Designing a minibinder against GSK3B-interacting protein

The target was GSK3B-interacting protein, a small partner of the kinase GSK3B. The site lay mainly on the helices near its C-terminus, where nonpolar side chains sat among charged ones.

Target sequence: METDYNPMELSNMSGFEESSELNGFEGTEVKDMRLEAEAVVNDVLFAVKNMFVSKSLRCADDVAYINVETKERNRYCLELTEAGLRVVGHAFDQVEEHVQMPYHETVYSLLDTLSPAYREAFGNALLQRLEALKRDGQS

Starting binder, 65 residues: SSAEEYIKRKKKEMIEKLKEIAKDEEFREQAEKMLEVLEQMNDEQFAQVIPWLGTYLEHMLKLLQ

The binder's second and third helices faced target residues F122, G123, L126, L127, L130 and L133, with R119 and K134 at either end. All structures here were modeled, so every effect on binding is a prediction rather than a measurement. Each step made substitutions in the parent sequence, meaning the best binder so far, and was compared with it.

Step 1 combined K33->W and Q45->I. In the binder's second helix, K33 had rested on target L127, while Q45 in the third had hydrogen-bonded to the backbone of target K134. Computed binding went down, and the pair was dropped. The variant could not be placed reliably on the target. Isoleucine cannot make that side-chain hydrogen bond, but either substitution could have been responsible.

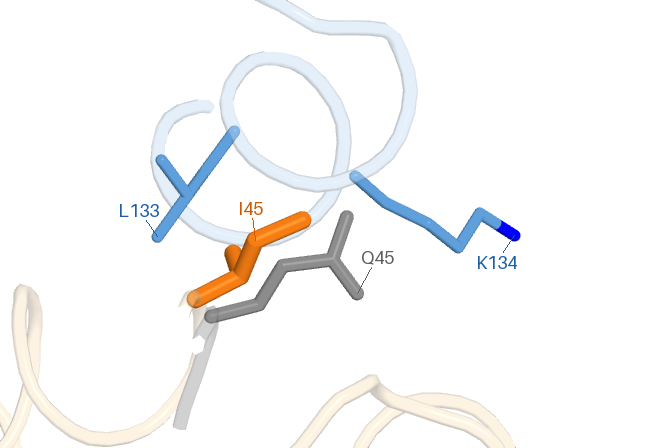
Q45->I laid onto the earlier pose near target L133 and K134, with the old side chain gray, the new one orange and target residues blue. Only one of the repeated predictions is pictured each time, with dashes for its possible hydrogen bonds; some don't hold up in repeat predictions, and the text doesn't count them.

Step 2 made M41->V in a binder loop, where methionine had touched target L130 and L133. The variant was a better predicted binder and became the parent sequence. V41 lay against target K134, binder Q45 moved its hydrogen bond to the backbone of target L133, and binder W52 gained target F122 and A125. The shorter side chain may have let the third helix settle more closely.

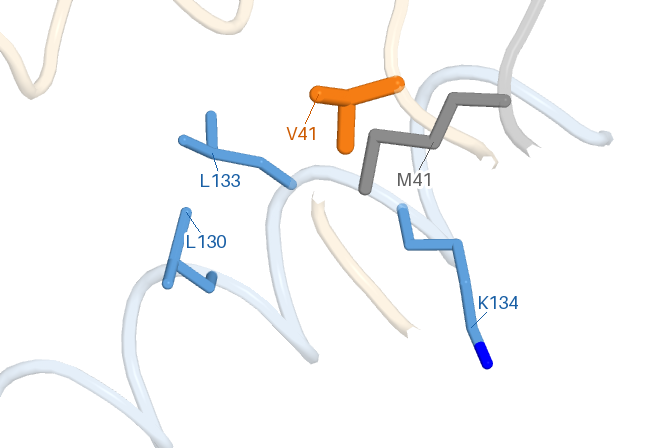
M41->V with target L130, L133 and K134.

Step 3 tried L53->H at a third-helix leucine that had leaned on target L126. Computed binding fell sharply, so the leucine stayed. No dependable pose emerged, probably because a polar ring was ill suited to this hydrophobic spot.

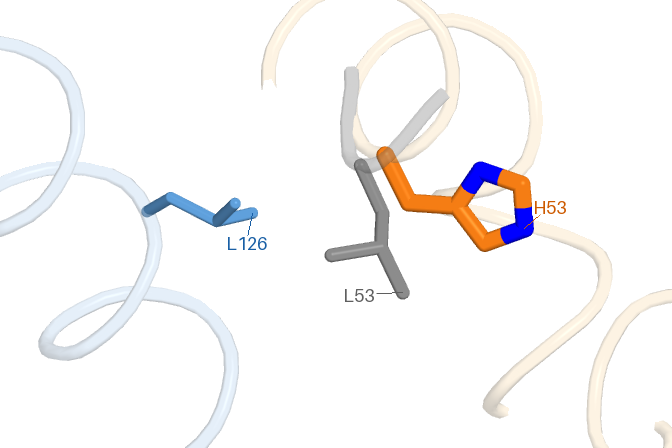
L53->H laid onto the earlier pose beside target L126.

Step 4 brought W52->M, T55->I and L63->R to the third helix. W52 had covered target F122, A125, L126 and R129, T55 had touched Y108 and F122, and L63 had touched R119. Computed binding went up, and all three were carried forward. M52 traded target R129 for F46, and I55 offered a more hydrophobic surface to the same two rings. R63 formed a salt bridge with target D112, though it sat near the like charge of R119 and binder H59 lost its hydrogen bond to D112. Closer nonpolar packing and the new charge pair may both have helped.

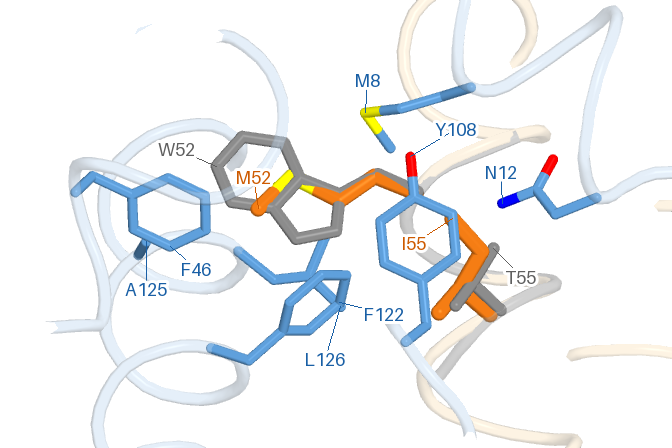
W52->M and T55->I with target F46, Y108, F122, A125 and L126.

Step 5 paired Q40->M with Y56->F. Second-helix Q40 had hydrogen-bonded to target K134, and third-helix Y56 had lain across target F122, G123 and L126. Computed binding was about level, and the parent sequence stood. M40 still touched K134, and F56 kept all three partners, suggesting that neither the hydrogen bond nor the tyrosine hydroxyl was essential here.

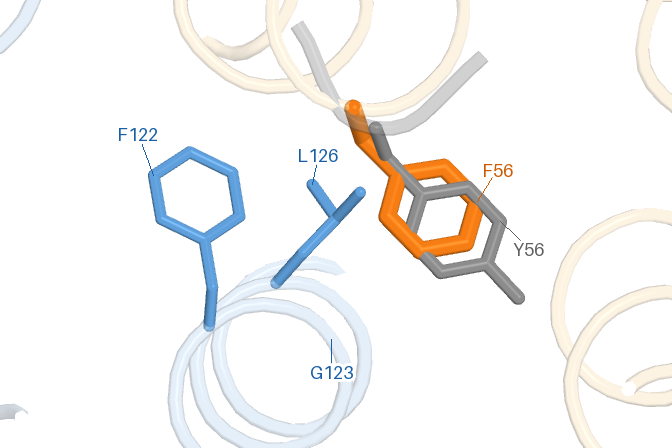
Y56->F with target F122, G123 and L126.

Step 6 made Q30->G, Y56->M and E58->D. Second-helix Q30 had touched target G123 and hydrogen-bonded to N124, Y56 had its same three partners, and third-helix E58 had no lasting contact. This was a poorer predicted binder and was set aside. G30 and D58 had no steady partners, M56 lost target G123, and binder M34 and V37 also shed contacts. Thinner coverage of G123, or glycine loosening the helix, could explain the decline.

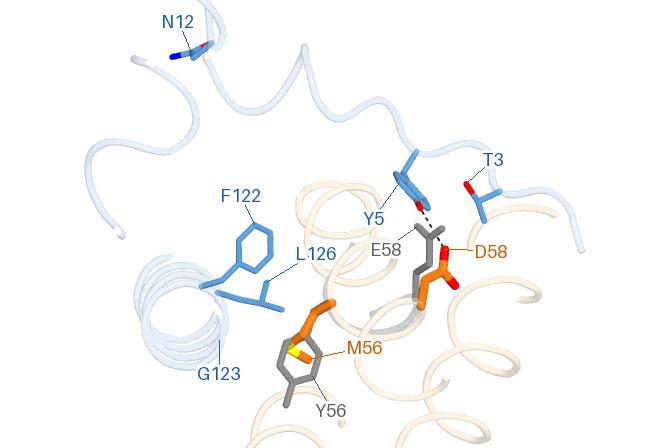
Y56->M and E58->D, with target residues including F122, G123 and L126.

Step 7 tested H59->R, where the third-helix histidine had met target Y108, S109 and D112. The result was a much poorer predicted binder, and H59 remained. Arginine made a salt bridge with D112 and exchanged S109 for F122. Those contacts did not explain the loss, though a long charged side chain may have been hard to bury there.

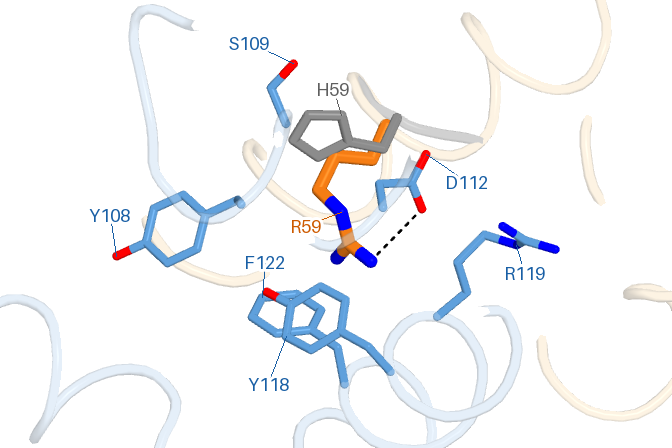
H59->R with target Y108, S109, D112 and F122.

Step 8 made E58->Y, replacing a glutamate that had no stable hold on the target. Computed binding was essentially unchanged, and the substitution was not kept. The tyrosine found no steady partner either, so in this pose the position seemed to matter little.

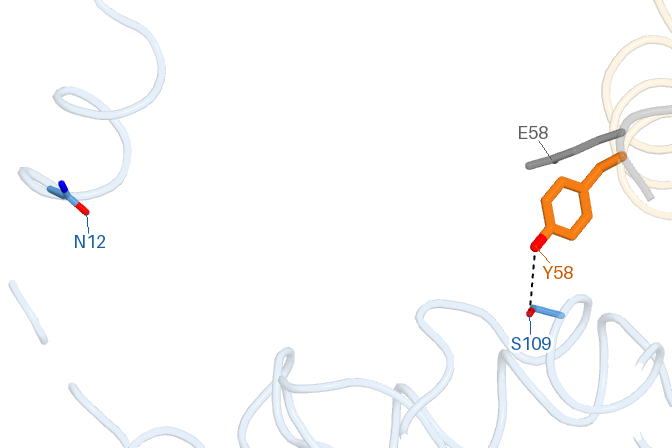
E58->Y with target N12 and S109.

In step 9, Q30->N shortened the side chain that had reached target G123 and N124. The variant was a comparable predicted binder, leaving the parent sequence in place. N30 only grazed target N124 and L127, and binder Q40 lost its hydrogen bond to target K134. These polar contacts apparently contributed little.

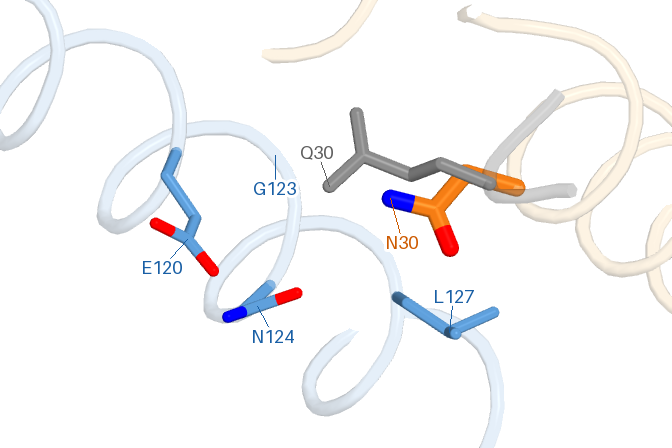
Q30->N with target G123, N124 and L127.

Step 10 joined M34->F and M52->Q. Second-helix M34 had spanned target G123, L126, L127 and L130, and M52 had met F46, F122, A125 and L126. Computed binding dropped, and both methionines stayed. F34 kept all four partners, but Q52 held only L126, which binder Y56 no longer touched. A polar amide in this nonpolar patch was a plausible cause, although the bulkier F34 could have shared the blame.

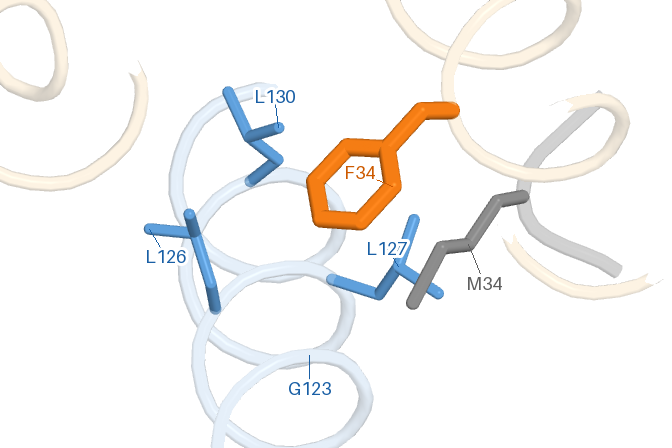
M34->F with target G123, L126, L127 and L130.

Step 11 introduced L38->N, L53->P and H59->Q. Second-helix L38 had touched target L130, L53 had touched L126, and H59 had met Y108, S109 and D112. Computed binding went down steeply, and the set was discarded. The variant had no trustworthy pose. Proline within a helix and asparagine in place of a packed leucine were the likelier culprits, but none of the three was tested alone.

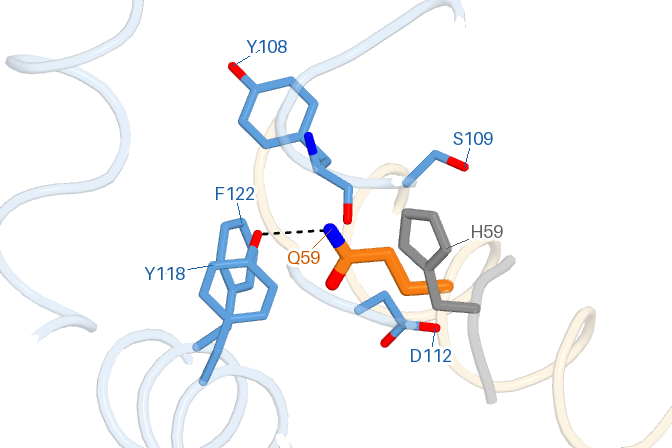
H59->Q with target Y108, S109 and D112.

Step 12 made Y56->L alone, at the ring lying over target F122, G123 and L126. It gave a far poorer predicted binder, so the tyrosine was retained. Leucine touched the same three residues, so the difference presumably lay in shape. Glycine leaves an open patch on a helix, which a flat ring may cover better than a branched chain.

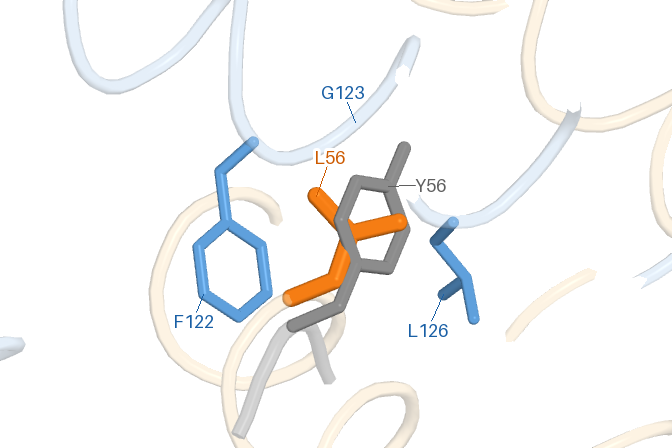
Y56->L with target F122, G123 and L126.

Step 13 combined M52->P, L53->I and R63->S. M52 had sat in the patch around target F46 and F122, L53 had touched L126, and R63 had paired with D112. Computed binding declined, and none was adopted. P52 lost target F122 and A125, I53 kept L126, and S63 merely brushed R119. The proline and the missing salt bridge seemed more likely causes than the conservative isoleucine.

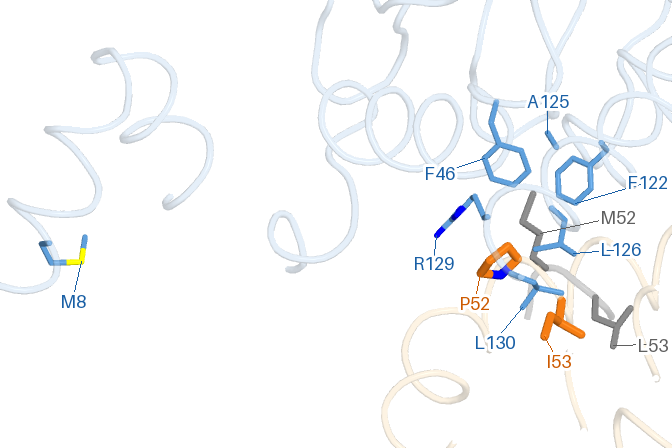
M52->P and L53->I with target F46, F122, A125 and L126.

Step 14 made L53->V and E58->S, at the leucine against target L126 and the glutamate without a steady partner. This was a better predicted binder and took over as the parent sequence. V53 still touched L126, and S58 remained free. Binder H59 stopped packing against target Y108, gained F122 and hydrogen-bonded to Y118. The smaller residues may have let the helix reseat, though their effects were not separated.

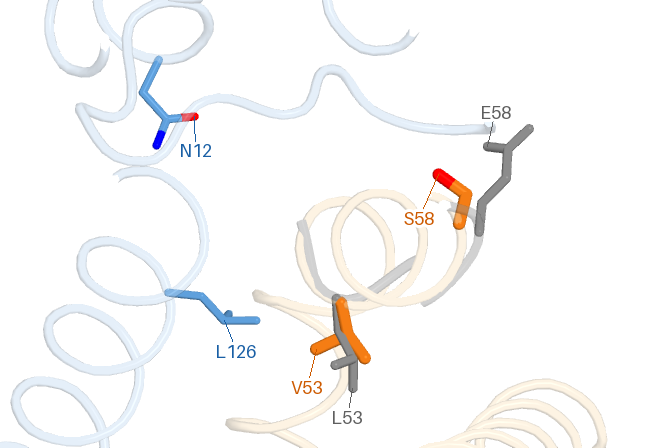
L53->V and E58->S with target N12 and L126.

Step 15 tried S2->L, Q30->R and L38->F. First-helix S2 had made no regular contact, Q30 had met target G123 and N124, and L38 had touched L130. Computed binding went down, and the parent sequence was unchanged. R30 added a salt bridge with target E120, F38 kept L130, and L2 found no partner. Binder R63 lost a hydrogen bond to the backbone of target D112. Crowding by F38 was possible, but the contacts gave no clear cause.

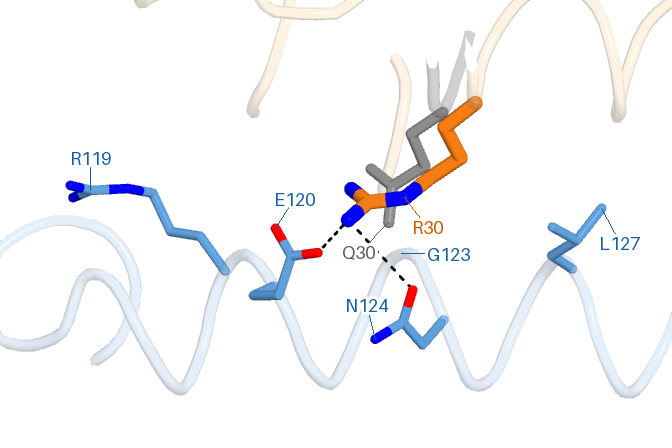
Q30->R with target E120, G123 and N124.

Step 16 made Q30->R, S58->Y and H59->Q. Q30 had met target G123 and N124, S58 had been free, and H59 had touched D112, R119 and F122 while hydrogen-bonding to Y118 and the backbone of Y108. Computed binding rose, and all three entered the parent sequence.

The pose shifted. R30 paired with target E120 and added L127, while Q59 kept the Y118 hydrogen bond. Y58 lay against target P7, T106, Y108 and S109 and hydrogen-bonded to T106, and binder M14 and K17 reached target L10 and Y5. The wider interface probably helped. Each new residue had appeared in an earlier variant that brought no gain, so the benefit seemed to depend on context.

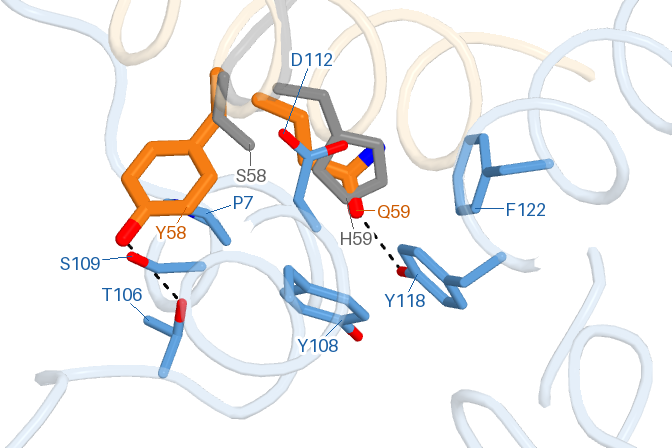
H59->Q and S58->Y with target P7, T106, Y108, S109 and Y118.

Step 17 paired K17->W with Y56->F. First-helix K17 had touched target Y5, and Y56 had covered F122, G123 and L126. The variant was a poorer predicted binder and went no further. Both new residues kept those partners, but binder M14, Q45 and K62 lost target L10, L133 and S109, respectively. Since F56 had been tolerated in step 5, tryptophan was the stronger suspect, although the pose had changed since then.

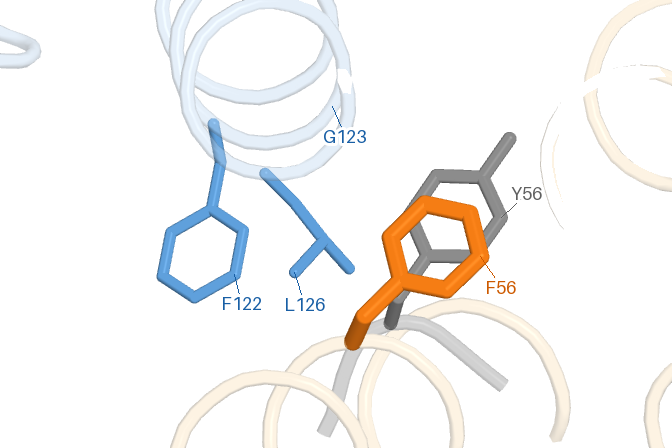
Y56->F with target F122, G123 and L126.

Step 18 made A3->L and Q40->E. First-helix A3 had no steady contact, and Q40 by then only skimmed target K134. Computed binding held about even, and neither was kept. L3 found no partner, E40 formed a salt bridge with K134, and binder M14 lost target L10. A charge pair at the rim may gain little over contact with water.

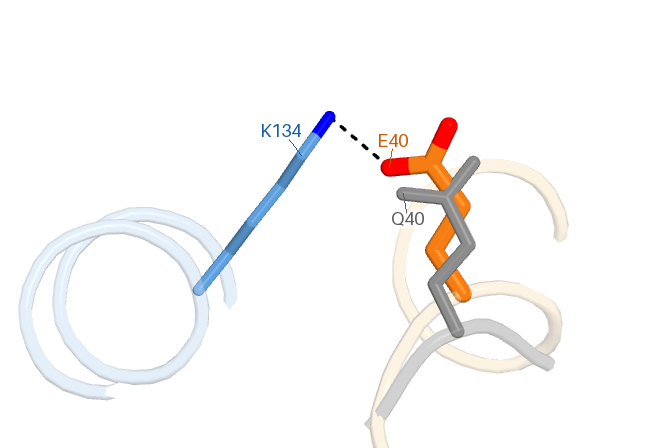
Q40->E with target K134.

Step 19 repeated A3->L and Q40->E and added P51->N, at a third-helix proline that had touched target S14. This was a similar predicted binder, so the parent sequence remained. The K134 salt bridge returned, and N51 touched target L10 instead of S14, apparently an even trade.

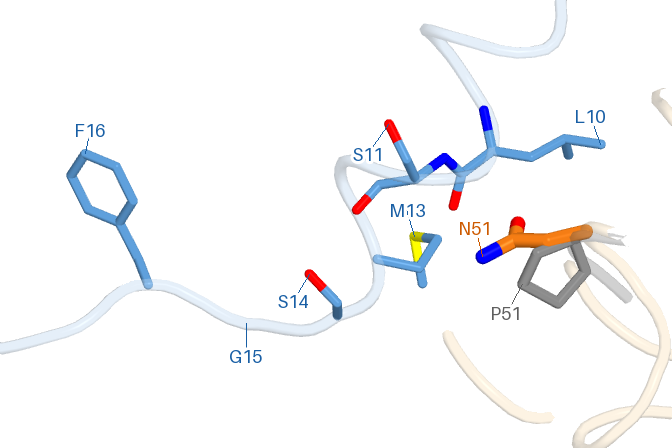
P51->N with target L10 and S14.

The best design came from step 16 and carried the substitutions of steps 2, 4, 14 and 16. It was a far better predicted binder than the start, with a confidently modeled interface.

Final sequence: SSAEEYIKRKKKEMIEKLKEIAKDEEFRERAEKMLEVLEQVNDEQFAQVIPMVGIYLYQMLKRLQ

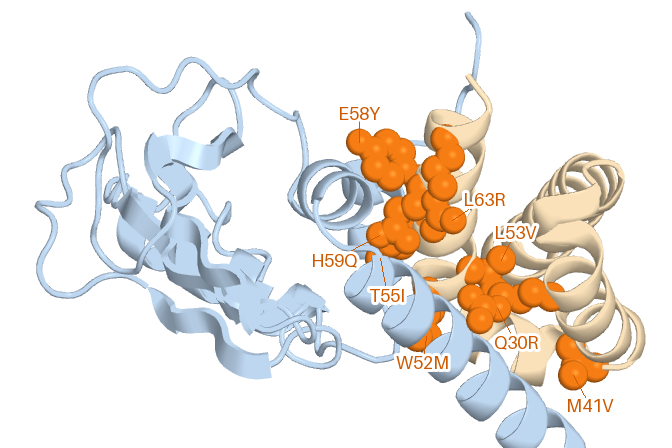
The final complex, with the target pale blue, the binder pale orange and side chains that differ from the start as orange spheres.

The predictions favored a hydrophobic center against target F122, L126, L127 and L130, supplied by binder M34, V37, L38, V49, M52, V53 and I55. They favored an aromatic ring at binder position 56 over target G123, an aliphatic residue at 53, and valine over methionine at loop position 41. Around that center, the favored design paired binder R30 with target E120 and R63 with D112, while Y58 and Q59 hydrogen-bonded to target T106 and Y118. These four arrived in groups, so their individual worth remained uncertain.

The predictions argued most clearly against histidine at binder position 53, leucine at 56 and arginine at 59. Variants with proline at 52 or 53, or an amide at 38 or 52, also fared poorly, though always alongside other substitutions. An added salt bridge did not reliably raise computed binding, which seemed to depend more on how well the nonpolar surfaces fitted.